# Mutating a nanobody against a bacterial carrier domain

The starting design is a 121-residue nanobody modelled against a bacterial carrier domain-containing protein, of which the sequence below may be just one domain.

Target: MRETNLDPAIKAIFGQVFEVRPEEITNQTRRGDLERWDSLGHLVLLEALREEFRIEIEPEQALEMETVGDVKRVVTTLLNEKDSR

Starting design: QVQLVETGGGLVQPGGSLRLSCAASGFTMSILLSGWARQVPGKGLEWVSYILKDGSTGYQDSVKGRFTISRDNAKSTVYLQMNSLKPEDTAVYYCATLTYDRRSRKFHLSWGQGTQVTVSS

Co-folded model of the target and the binder:
Amino acid sequence: MRETNLDPAIKAIFGQVFEVRPEEITNQTRRGDLERWDSLGHLVLLEALREEFRIEIEPEQALEMETVGDVKRVVTTLLNEKDSR
Amino acid sequence: QVQLVETGGGLVQPGGSLRLSCAASGFTMSILLSGWARQVPGKGLEWVSYILKDGSTGYQDSVKGRFTISRDNAKSTVYLQMNSLKPEDTAVYYCATLTYDRRSRKFHLSWGQGTQVTVSS
């Protein structure tokens, strides 16, 4: 349920940050597959995720984000932890 | 629409210093992040430093202790002070700024056109 609601928002952020169409992105899309998803692009992505979802992303979690699927998984986990208190 | 103009590049000897400037104009949106990336000849684009809205900063390991990012909000300008320069720092340096429009809920990443830094004897 919650993952379904996150998918459009995450893909929209990828489209806005990396200037791609959201429908061109799959869970298997990885760092380096998108021209602008380089080291700075990753930092930009993290800041956008923090702003959109009001989550704290630790360095270890940022390193786990190798694919779009990883991004969704980490964000989902952080939102669930925030909501369960 | 955000426009970014980099200045301050040039030719310097090893051990020298340069200060890059990135002047931003034409924006009415919240700036979440400003940063610097560089294109080293024969290699991909790599990040160098960033400064967040709250003032916190980050640096690539190879430049920590030598480079300092700072911001002057009154001038809408971000700086990169580069000290103890090495030939390996030779690159085109680009600034970037992430903005967010709360009304439309859209992020926009803007890039400058780049400024050449050459470190050579």

Residues are numbered sequentially along each chain, without an antibody numbering scheme. Every structure and binding effect described here is computed rather than measured.

The nanobody sits on a largely helical surface. Its framework residues Trp47 and Trp111, with Leu33 of CDR1, Tyr50 of CDR2, and Leu98 and Leu109 of CDR3, cover the target's hydrophobic Leu40, Leu43 and Val44. Other loop residues meet the target's acidic Glu47, Glu51 and Glu52, and CDR3 reaches across to its Ile13 and Gln16.

All mutations are in the binder. Each variant is compared with the parent sequence, meaning the best design up to that point.

## Arg102Tyr

Arg102 in CDR3 forms a salt bridge with the target's Glu51. My read on Arg102Tyr is a probable gain in predicted affinity, and the variant becomes the parent sequence.

Tyrosine keeps the same partner through a hydrogen bond. Elsewhere, the binder's Trp47 gains a hydrogen bond to target Ser39, while its Phe107 stops resting against Gln16. The salt bridge appears dispensable, though these mixed changes do not clearly explain the gain.

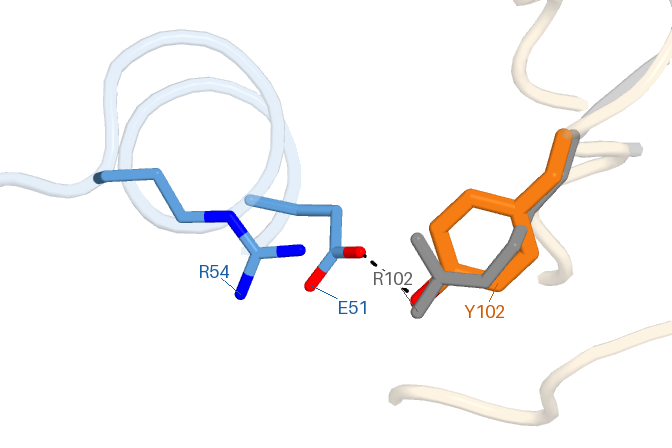
Arg102Tyr beside target Glu51 and Arg54, with the old side chain gray, the new one orange and target residues blue. These views use one predicted model apiece and draw its polar contacts as dashes; the text counts only contacts that most of the models share.

## Tyr100Arg

Tyr100, also in CDR3, lies against the target's Glu51. With Tyr100Arg, the binder is predicted to bind more strongly, so this mutation is carried forward too.

Arginine forms a salt bridge with the neighboring Glu52, although the bond between binder Trp47 and target Ser39 disappears. A long, positive side chain probably suits this acidic patch better than an aromatic ring.

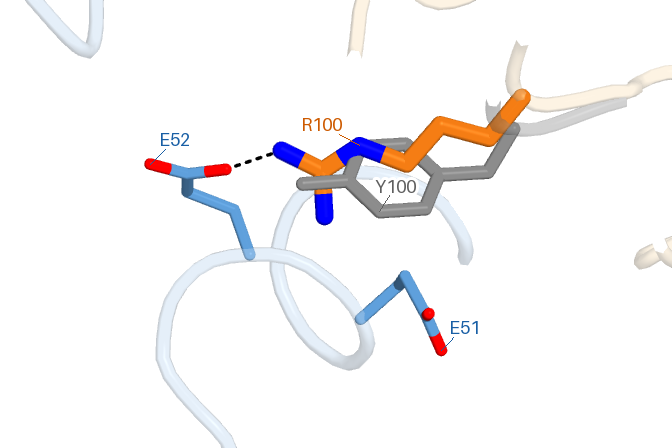
Tyr100Arg with target Glu51 and Glu52.

## Phe107Leu

Phe107 in CDR3 nestles among the target's Ile13, Gln16, Ala48, Glu51 and Glu52, and makes a backbone hydrogen bond to Gln16. After Phe107Leu, the modelled interface is far less stable, and the parent sequence stays.

The variant cannot be placed on the target with confidence, so its contacts are unknown. Leucine may be too small to fill the ring's space.

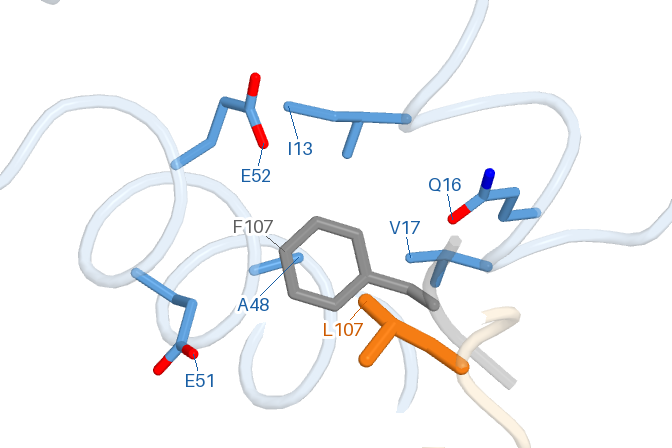
Phe107Leu with target Ile13, Gln16, Val17, Ala48, Glu51 and Glu52.

## Met29Gly/Leu52Lys/Lys106Leu

Met29 in CDR1 has no lasting contact with the target, Leu52 in CDR2 leans on target Glu47, and Lys106 in CDR3 lies along target Gln16. When these mutations are applied together, predicted binding strengthens, and all three enter the parent sequence.

Lys52 still leans on Glu47 and adds a salt bridge to it, despite approaching the target's positive Arg50. Gly29 remains out of contact, and Leu106 keeps touching Gln16. The new charge pair is a plausible cause, but the mutations' contributions cannot be separated.

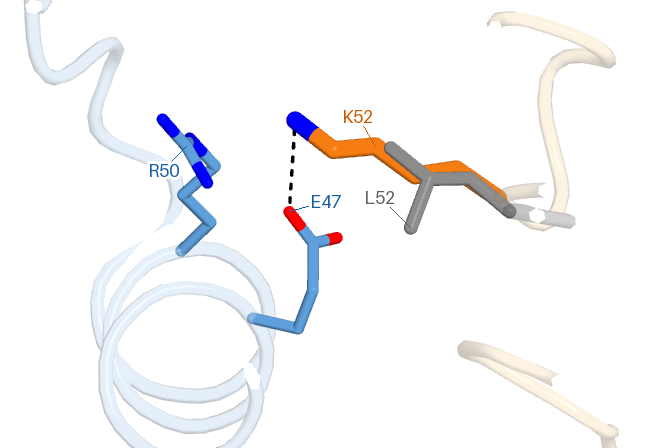
Leu52Lys with target Glu47 and Arg50.

## Phe107Leu in the updated parent sequence

In the updated binder, Phe107 still spans the target from Ile13 and Gln16 to Ala48, Glu51 and Glu52. Carrying Phe107Leu, the binder is expected to bind far worse than the parent sequence, and the mutation is dropped.

This time the contacts are readable. Leucine keeps the backbone bond to Gln16, but its side chain reaches only Ala48. A new salt bridge from binder Arg100 to target Glu51 does not compensate, which suggests that filling this pocket matters more.

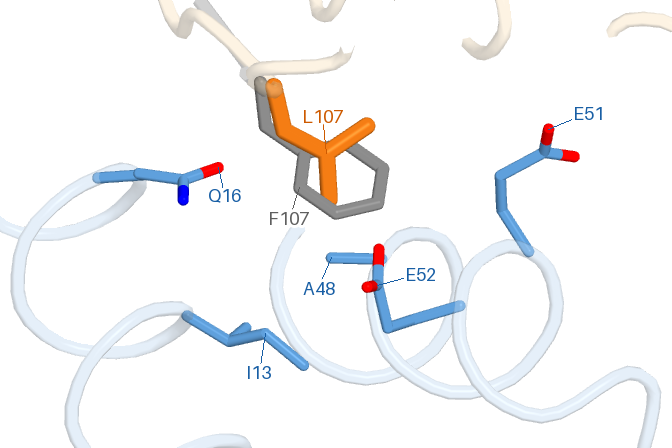
Phe107Leu with target Ile13, Gln16, Ala48, Glu51 and Glu52.

## Phe107Trp

This variant puts a larger ring system in the same pocket, where the binder's Phe107 reaches the target's Ile13. My read on Phe107Trp is a large loss in predicted affinity, so phenylalanine stays.

Tryptophan retains the backbone bond and touches Gln16, Ala48, Glu51 and Glu52, but like leucine it misses Ile13. It is probably too bulky to seat in the same way, so being aromatic is not enough.

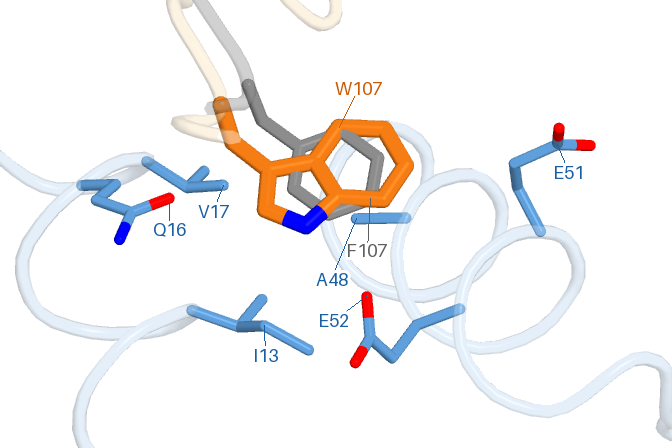
Phe107Trp with target Ile13, Gln16, Val17, Ala48, Glu51 and Glu52.

## Ser104Thr

Ser104 lies in CDR3 and makes no consistent target contact. With Ser104Thr, the binder should bind about as strongly as before, and serine is retained.

Threonine does not engage the target either, so its extra methyl group presumably has nothing to meet.

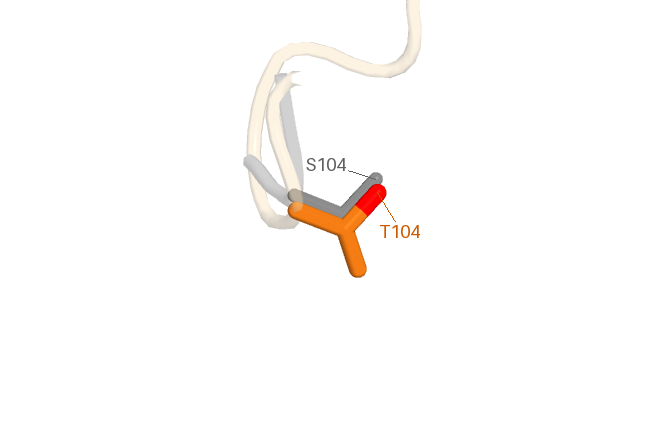
Ser104Thr, with no target residue near enough to draw.

## Phe107Tyr

Here a hydroxyl is added to the binder ring that sits among target Ile13, Gln16, Ala48, Glu51 and Glu52. The modelled interface after Phe107Tyr is about as stable as before, and the parent sequence is unchanged.

Tyrosine preserves all of phenylalanine's contacts, including Ile13, and adds hydrogen bonds to the side chain and backbone of Glu52. Binder Arg100 also pairs with target Glu51. Ring shape seems to be what counts, while the new polar bonds may only repay the cost of displacing water.

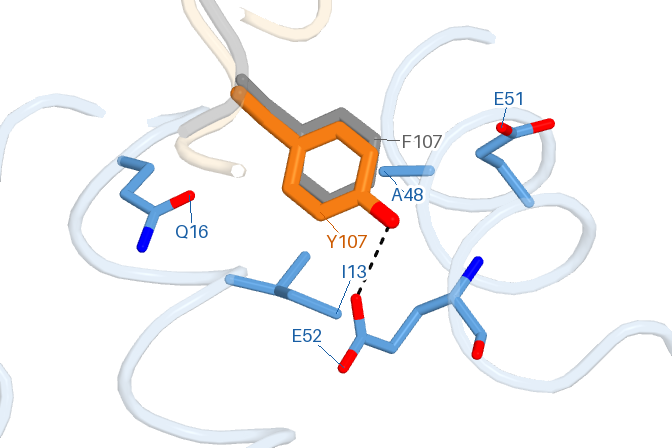
Phe107Tyr with target Ile13, Gln16, Ala48, Glu51 and Glu52.

## His108Thr

His108 follows that ring in CDR3 but has no persistent contact with the target. When His108Thr is applied, predicted binding is essentially unchanged, and the mutation is not kept.

Threonine likewise stays clear of the target, which probably explains the tolerance.

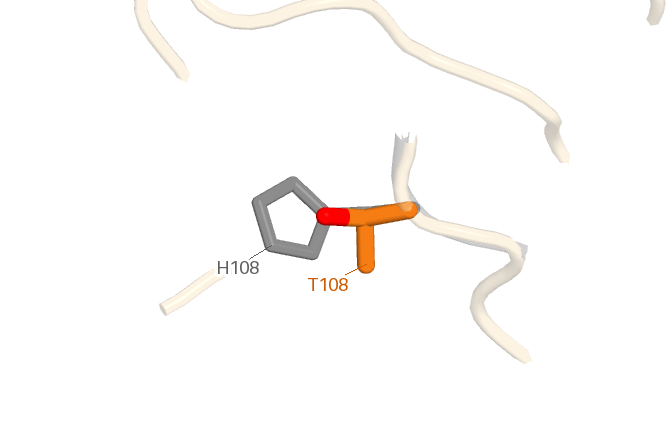
His108Thr, with no target residue close enough to show.

## Leu33Lys/Tyr50Phe/Leu106Ile

The binder's Leu33 rests on target Val44 and Glu47, Tyr50 on Leu43, and Leu106 on Gln16. Carrying these mutations, the binder is predicted to bind far worse than the parent sequence, which is retained.

Lys33 touches Glu47 and hydrogen-bonds to the backbone of Leu43, but leaves Val44. Phe50 loses steady contact, while Ile106 stays on Gln16. Bringing a charge to the hydrophobic patch while loosening its cover could explain the loss, though no mutation is isolated.

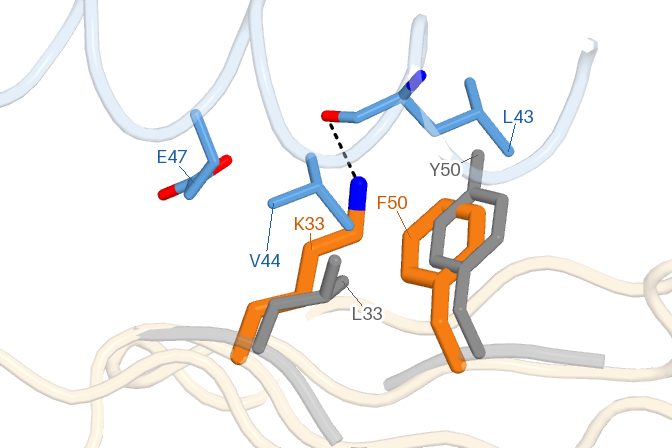
Leu33Lys/Tyr50Phe with target Leu43, Val44 and Glu47.

## Leu32Ala/Arg100Lys/Leu106Tyr

Leu32 in CDR1 lies against target Glu51, while binder Arg100 pairs with Glu52 and Leu106 touches Gln16. My read on this combination is a drop in predicted affinity, so it is set aside.

Ala32 leaves Glu51 and only grazes Glu47. Lys100 and Tyr106 keep their predecessors' partners, and binder Lys53 gains a salt bridge to Glu51. Shortening residue 32 is the most visible cost, but the other mutations may contribute.

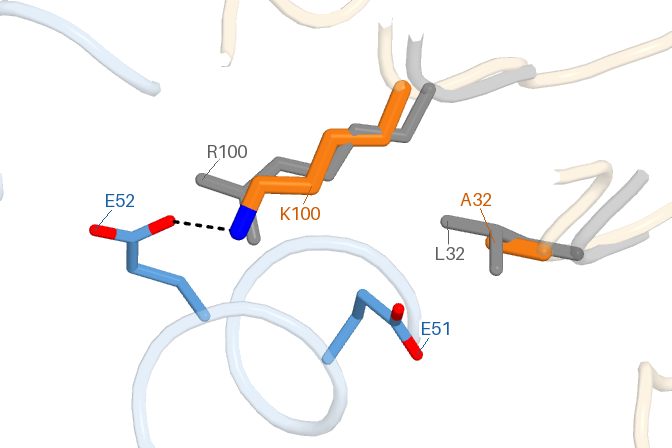
Leu32Ala/Arg100Lys with target Glu51 and Glu52.

## Leu98Val/Leu106Phe/Leu109Ile

In the parent sequence's CDR3, Leu98 covers target Val44, Glu47 and Ala48, Leu106 meets Gln16, and Leu109 meets Val44. With these mutations, the binder is expected to bind much less strongly, and none is kept.

Val98 reaches only Val44, Ile109 moves from Val44 to Val17, and Phe106 remains on Gln16. Binder Leu33 also trades Glu47 for Leu43. Valine and isoleucine branch closer to the backbone than leucine, so the combination probably spoils the fit despite staying hydrophobic.

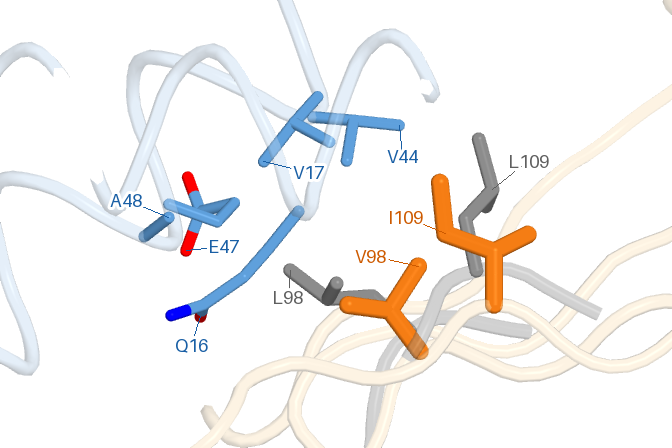
Leu98Val/Leu109Ile with target Gln16, Val17, Val44, Glu47 and Ala48.

## Tyr50Phe/Leu98Gln/Leu106Tyr

The binder's Tyr50 touches target Leu43, Leu98 spans Val44, Glu47 and Ala48, and Leu106 touches Gln16. After these mutations the modelled interface is less stable, and the parent sequence stands.

Phe50 and Tyr106 keep the old contacts. Gln98 touches Val44 and hydrogen-bonds to its backbone, but gives up Glu47 and Ala48. Binder Leu33 gains Leu43, and Lys53 pairs with Glu51. The narrower coverage at position 98 may outweigh these additions, although it is not tested alone.

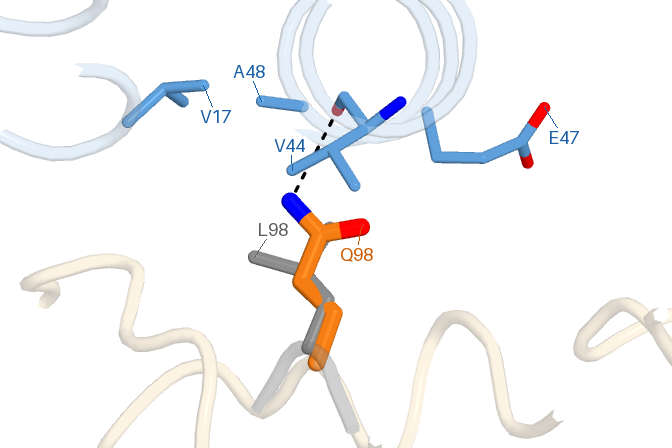
Leu98Gln with target Val17, Val44, Glu47 and Ala48.

## Leu33Tyr/Tyr50Gly/Arg100Phe

Binder Leu33 contacts target Val44 and Glu47, Tyr50 contacts Leu43, and Arg100 forms the salt bridge to Glu52. When all three are mutated, predicted binding weakens, and the variant is discarded.

Tyr33 extends its coverage to Leu40 and Leu43, but Gly50 loses contact, and Phe100 lies on Glu51 without a salt bridge. The broader reach at position 33 apparently cannot offset the combined losses.

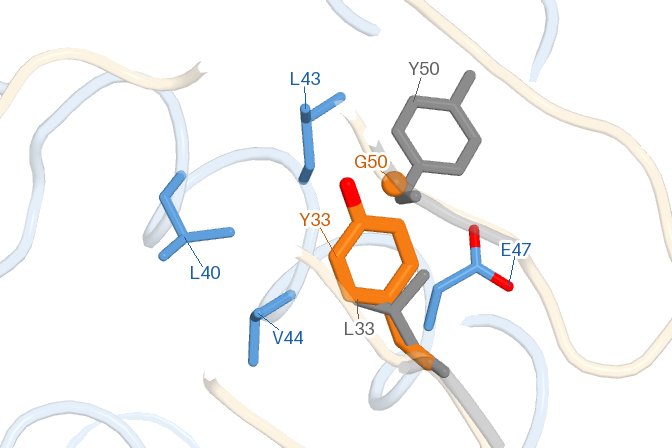
Leu33Tyr/Tyr50Gly with target Leu40, Leu43, Val44 and Glu47.

## Tyr50Ser/Leu98Ile/Arg100Lys

These mutations replace the binder's Tyr50 over target Leu43, Leu98 over Val44, Glu47 and Ala48, and Arg100 opposite Glu52. Carrying them, the binder is computed to bind far worse than the parent sequence, so they are not adopted.

Ser50 only brushes Leu43, and Ile98 holds just Val44. Lys100 keeps the salt bridge and touches Glu51, while binder Leu32 and Leu33 pick up Glu47 and Leu43, respectively. Poorer packing at positions 50 and 98 is a likely cause, though lysine's share is unknown.

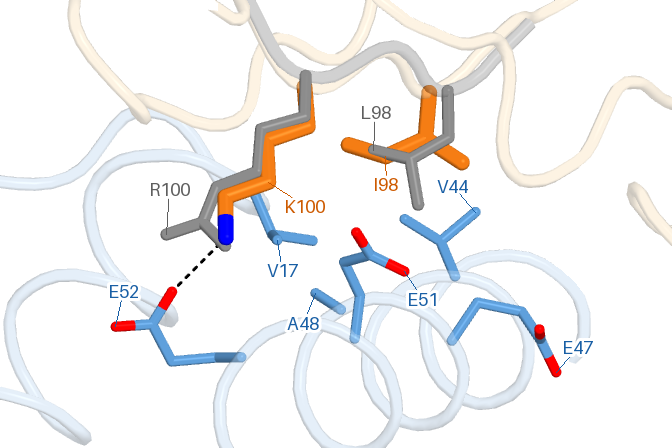
Leu98Ile/Arg100Lys with target Val17, Val44, Glu47, Ala48, Glu51 and Glu52.

## Leu33Phe

Leu33 in CDR1 sits against the target's Val44 and Glu47. My read on Leu33Phe is no real difference in predicted affinity, and leucine stays.

Phenylalanine keeps both partners and adds Leu40 and Leu43. The site evidently has room for a ring, but the gain may be negligible because other binder residues already cover those target leucines.

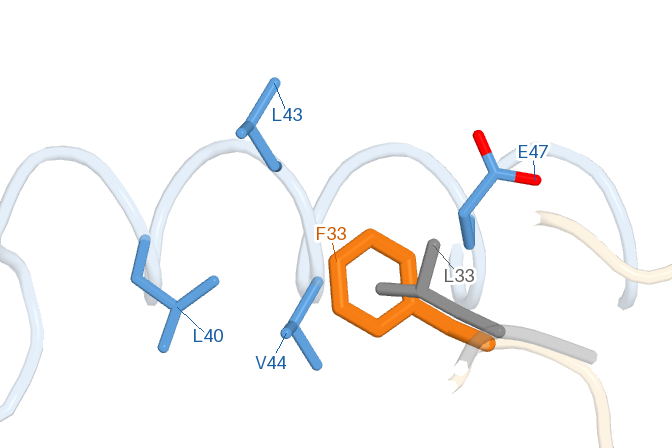
Leu33Phe with target Leu40, Leu43, Val44 and Glu47.

## Leu32Gly

Leu32 in CDR1 rests against the target's Glu51. With Leu32Gly alone, the binder is predicted to bind much less strongly, and the parent sequence is kept.

Glycine makes no steady contact. Leucine probably supplies useful packing along the glutamate's hydrocarbon stem, consistent with the earlier variant containing Ala32. Glycine may also loosen the loop.

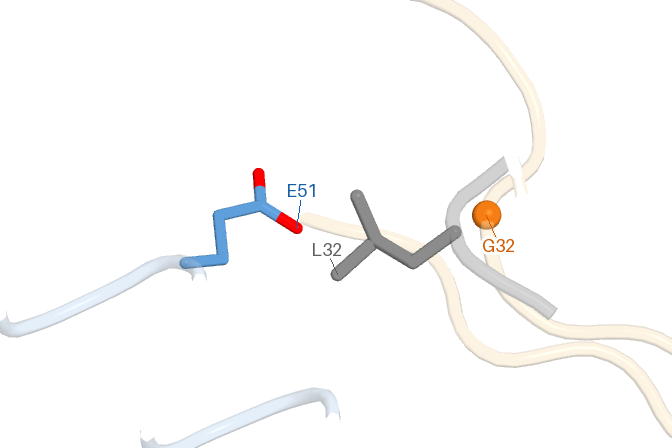
Leu32Gly with target Glu51.

## Arg100Tyr

Arg100 in CDR3 pairs with the target's Glu52, and this mutation restores the starting residue. The modelled interface after Arg100Tyr is far less stable, so arginine remains.

Tyrosine returns to Glu51 and the salt bridge is lost. A regained hydrogen bond from binder Tyr102 to Glu51 does not make up for it. Both directions of this swap suggest that arginine's pairing with Glu52 matters.

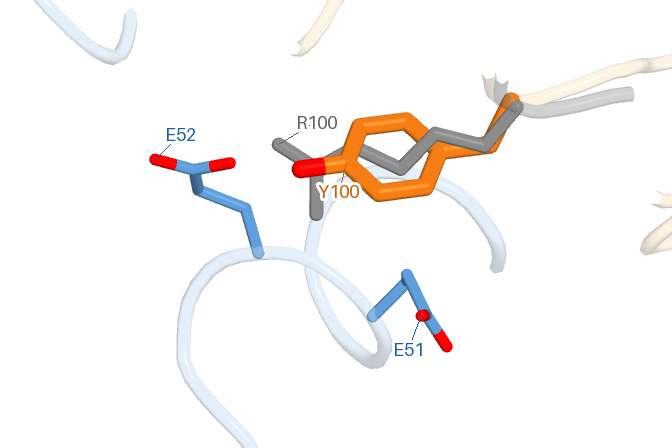
Arg100Tyr with target Glu51 and Glu52.

## What the target asks of a binder

The best design overall carries Met29Gly/Leu52Lys/Tyr100Arg/Arg102Tyr/Lys106Leu.

Final design: QVQLVETGGGLVQPGGSLRLSCAASGFTGSILLSGWARQVPGKGLEWVSYIKKDGSTGYQDSVKGRFTISRDNAKSTVYLQMNSLKPEDTAVYYCATLTRDYRSRLFHLSWGQGTQVTVSS

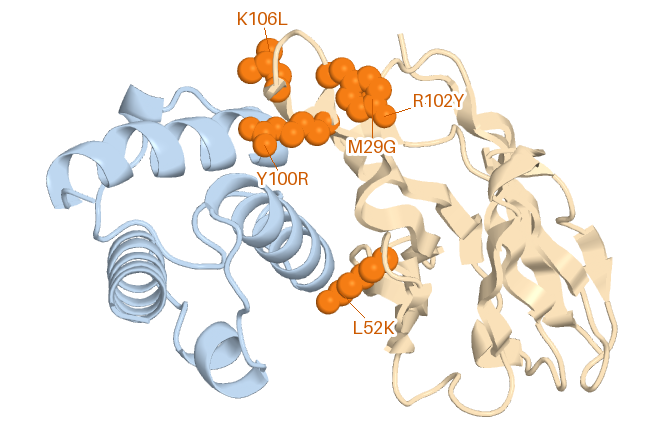
The whole final complex, with the target pale blue, the binder pale orange and side chains that differ from the start as orange spheres.

Its predicted binding is far better than the starting design's, although the modelled interface is only moderately confident. Like charges remain close, with binder Lys52 near target Arg50 and binder Arg105 near target Arg54.

The predictions favor phenylalanine or tyrosine at binder position 107, reaching target Ile13, along with leucine at 32 against Glu51 and arginine at 100 opposite Glu52. Lysine at 52 beside Glu47 belongs to a favored combination. Tyr102 is favored too, though it has no steady contact in the final model.

Over the target's Leu40, Leu43, Val44 and Ala48, the predictions favor well-fitted hydrophobic cover: leucine or phenylalanine at binder position 33 and, on evidence from combined mutations only, Tyr50, Leu98 and Leu109. Trp47 and Trp111 complete this cover but are untested. Positions 104 and 108 tolerate threonine without benefit.

The predictions argue against leucine or tryptophan at 107, glycine at 32 and tyrosine at 100, and less directly against small residues at 50, a charge at 33, or β-branched or polar residues at 98. They give no support to trading close packing for extra hydrogen bonds.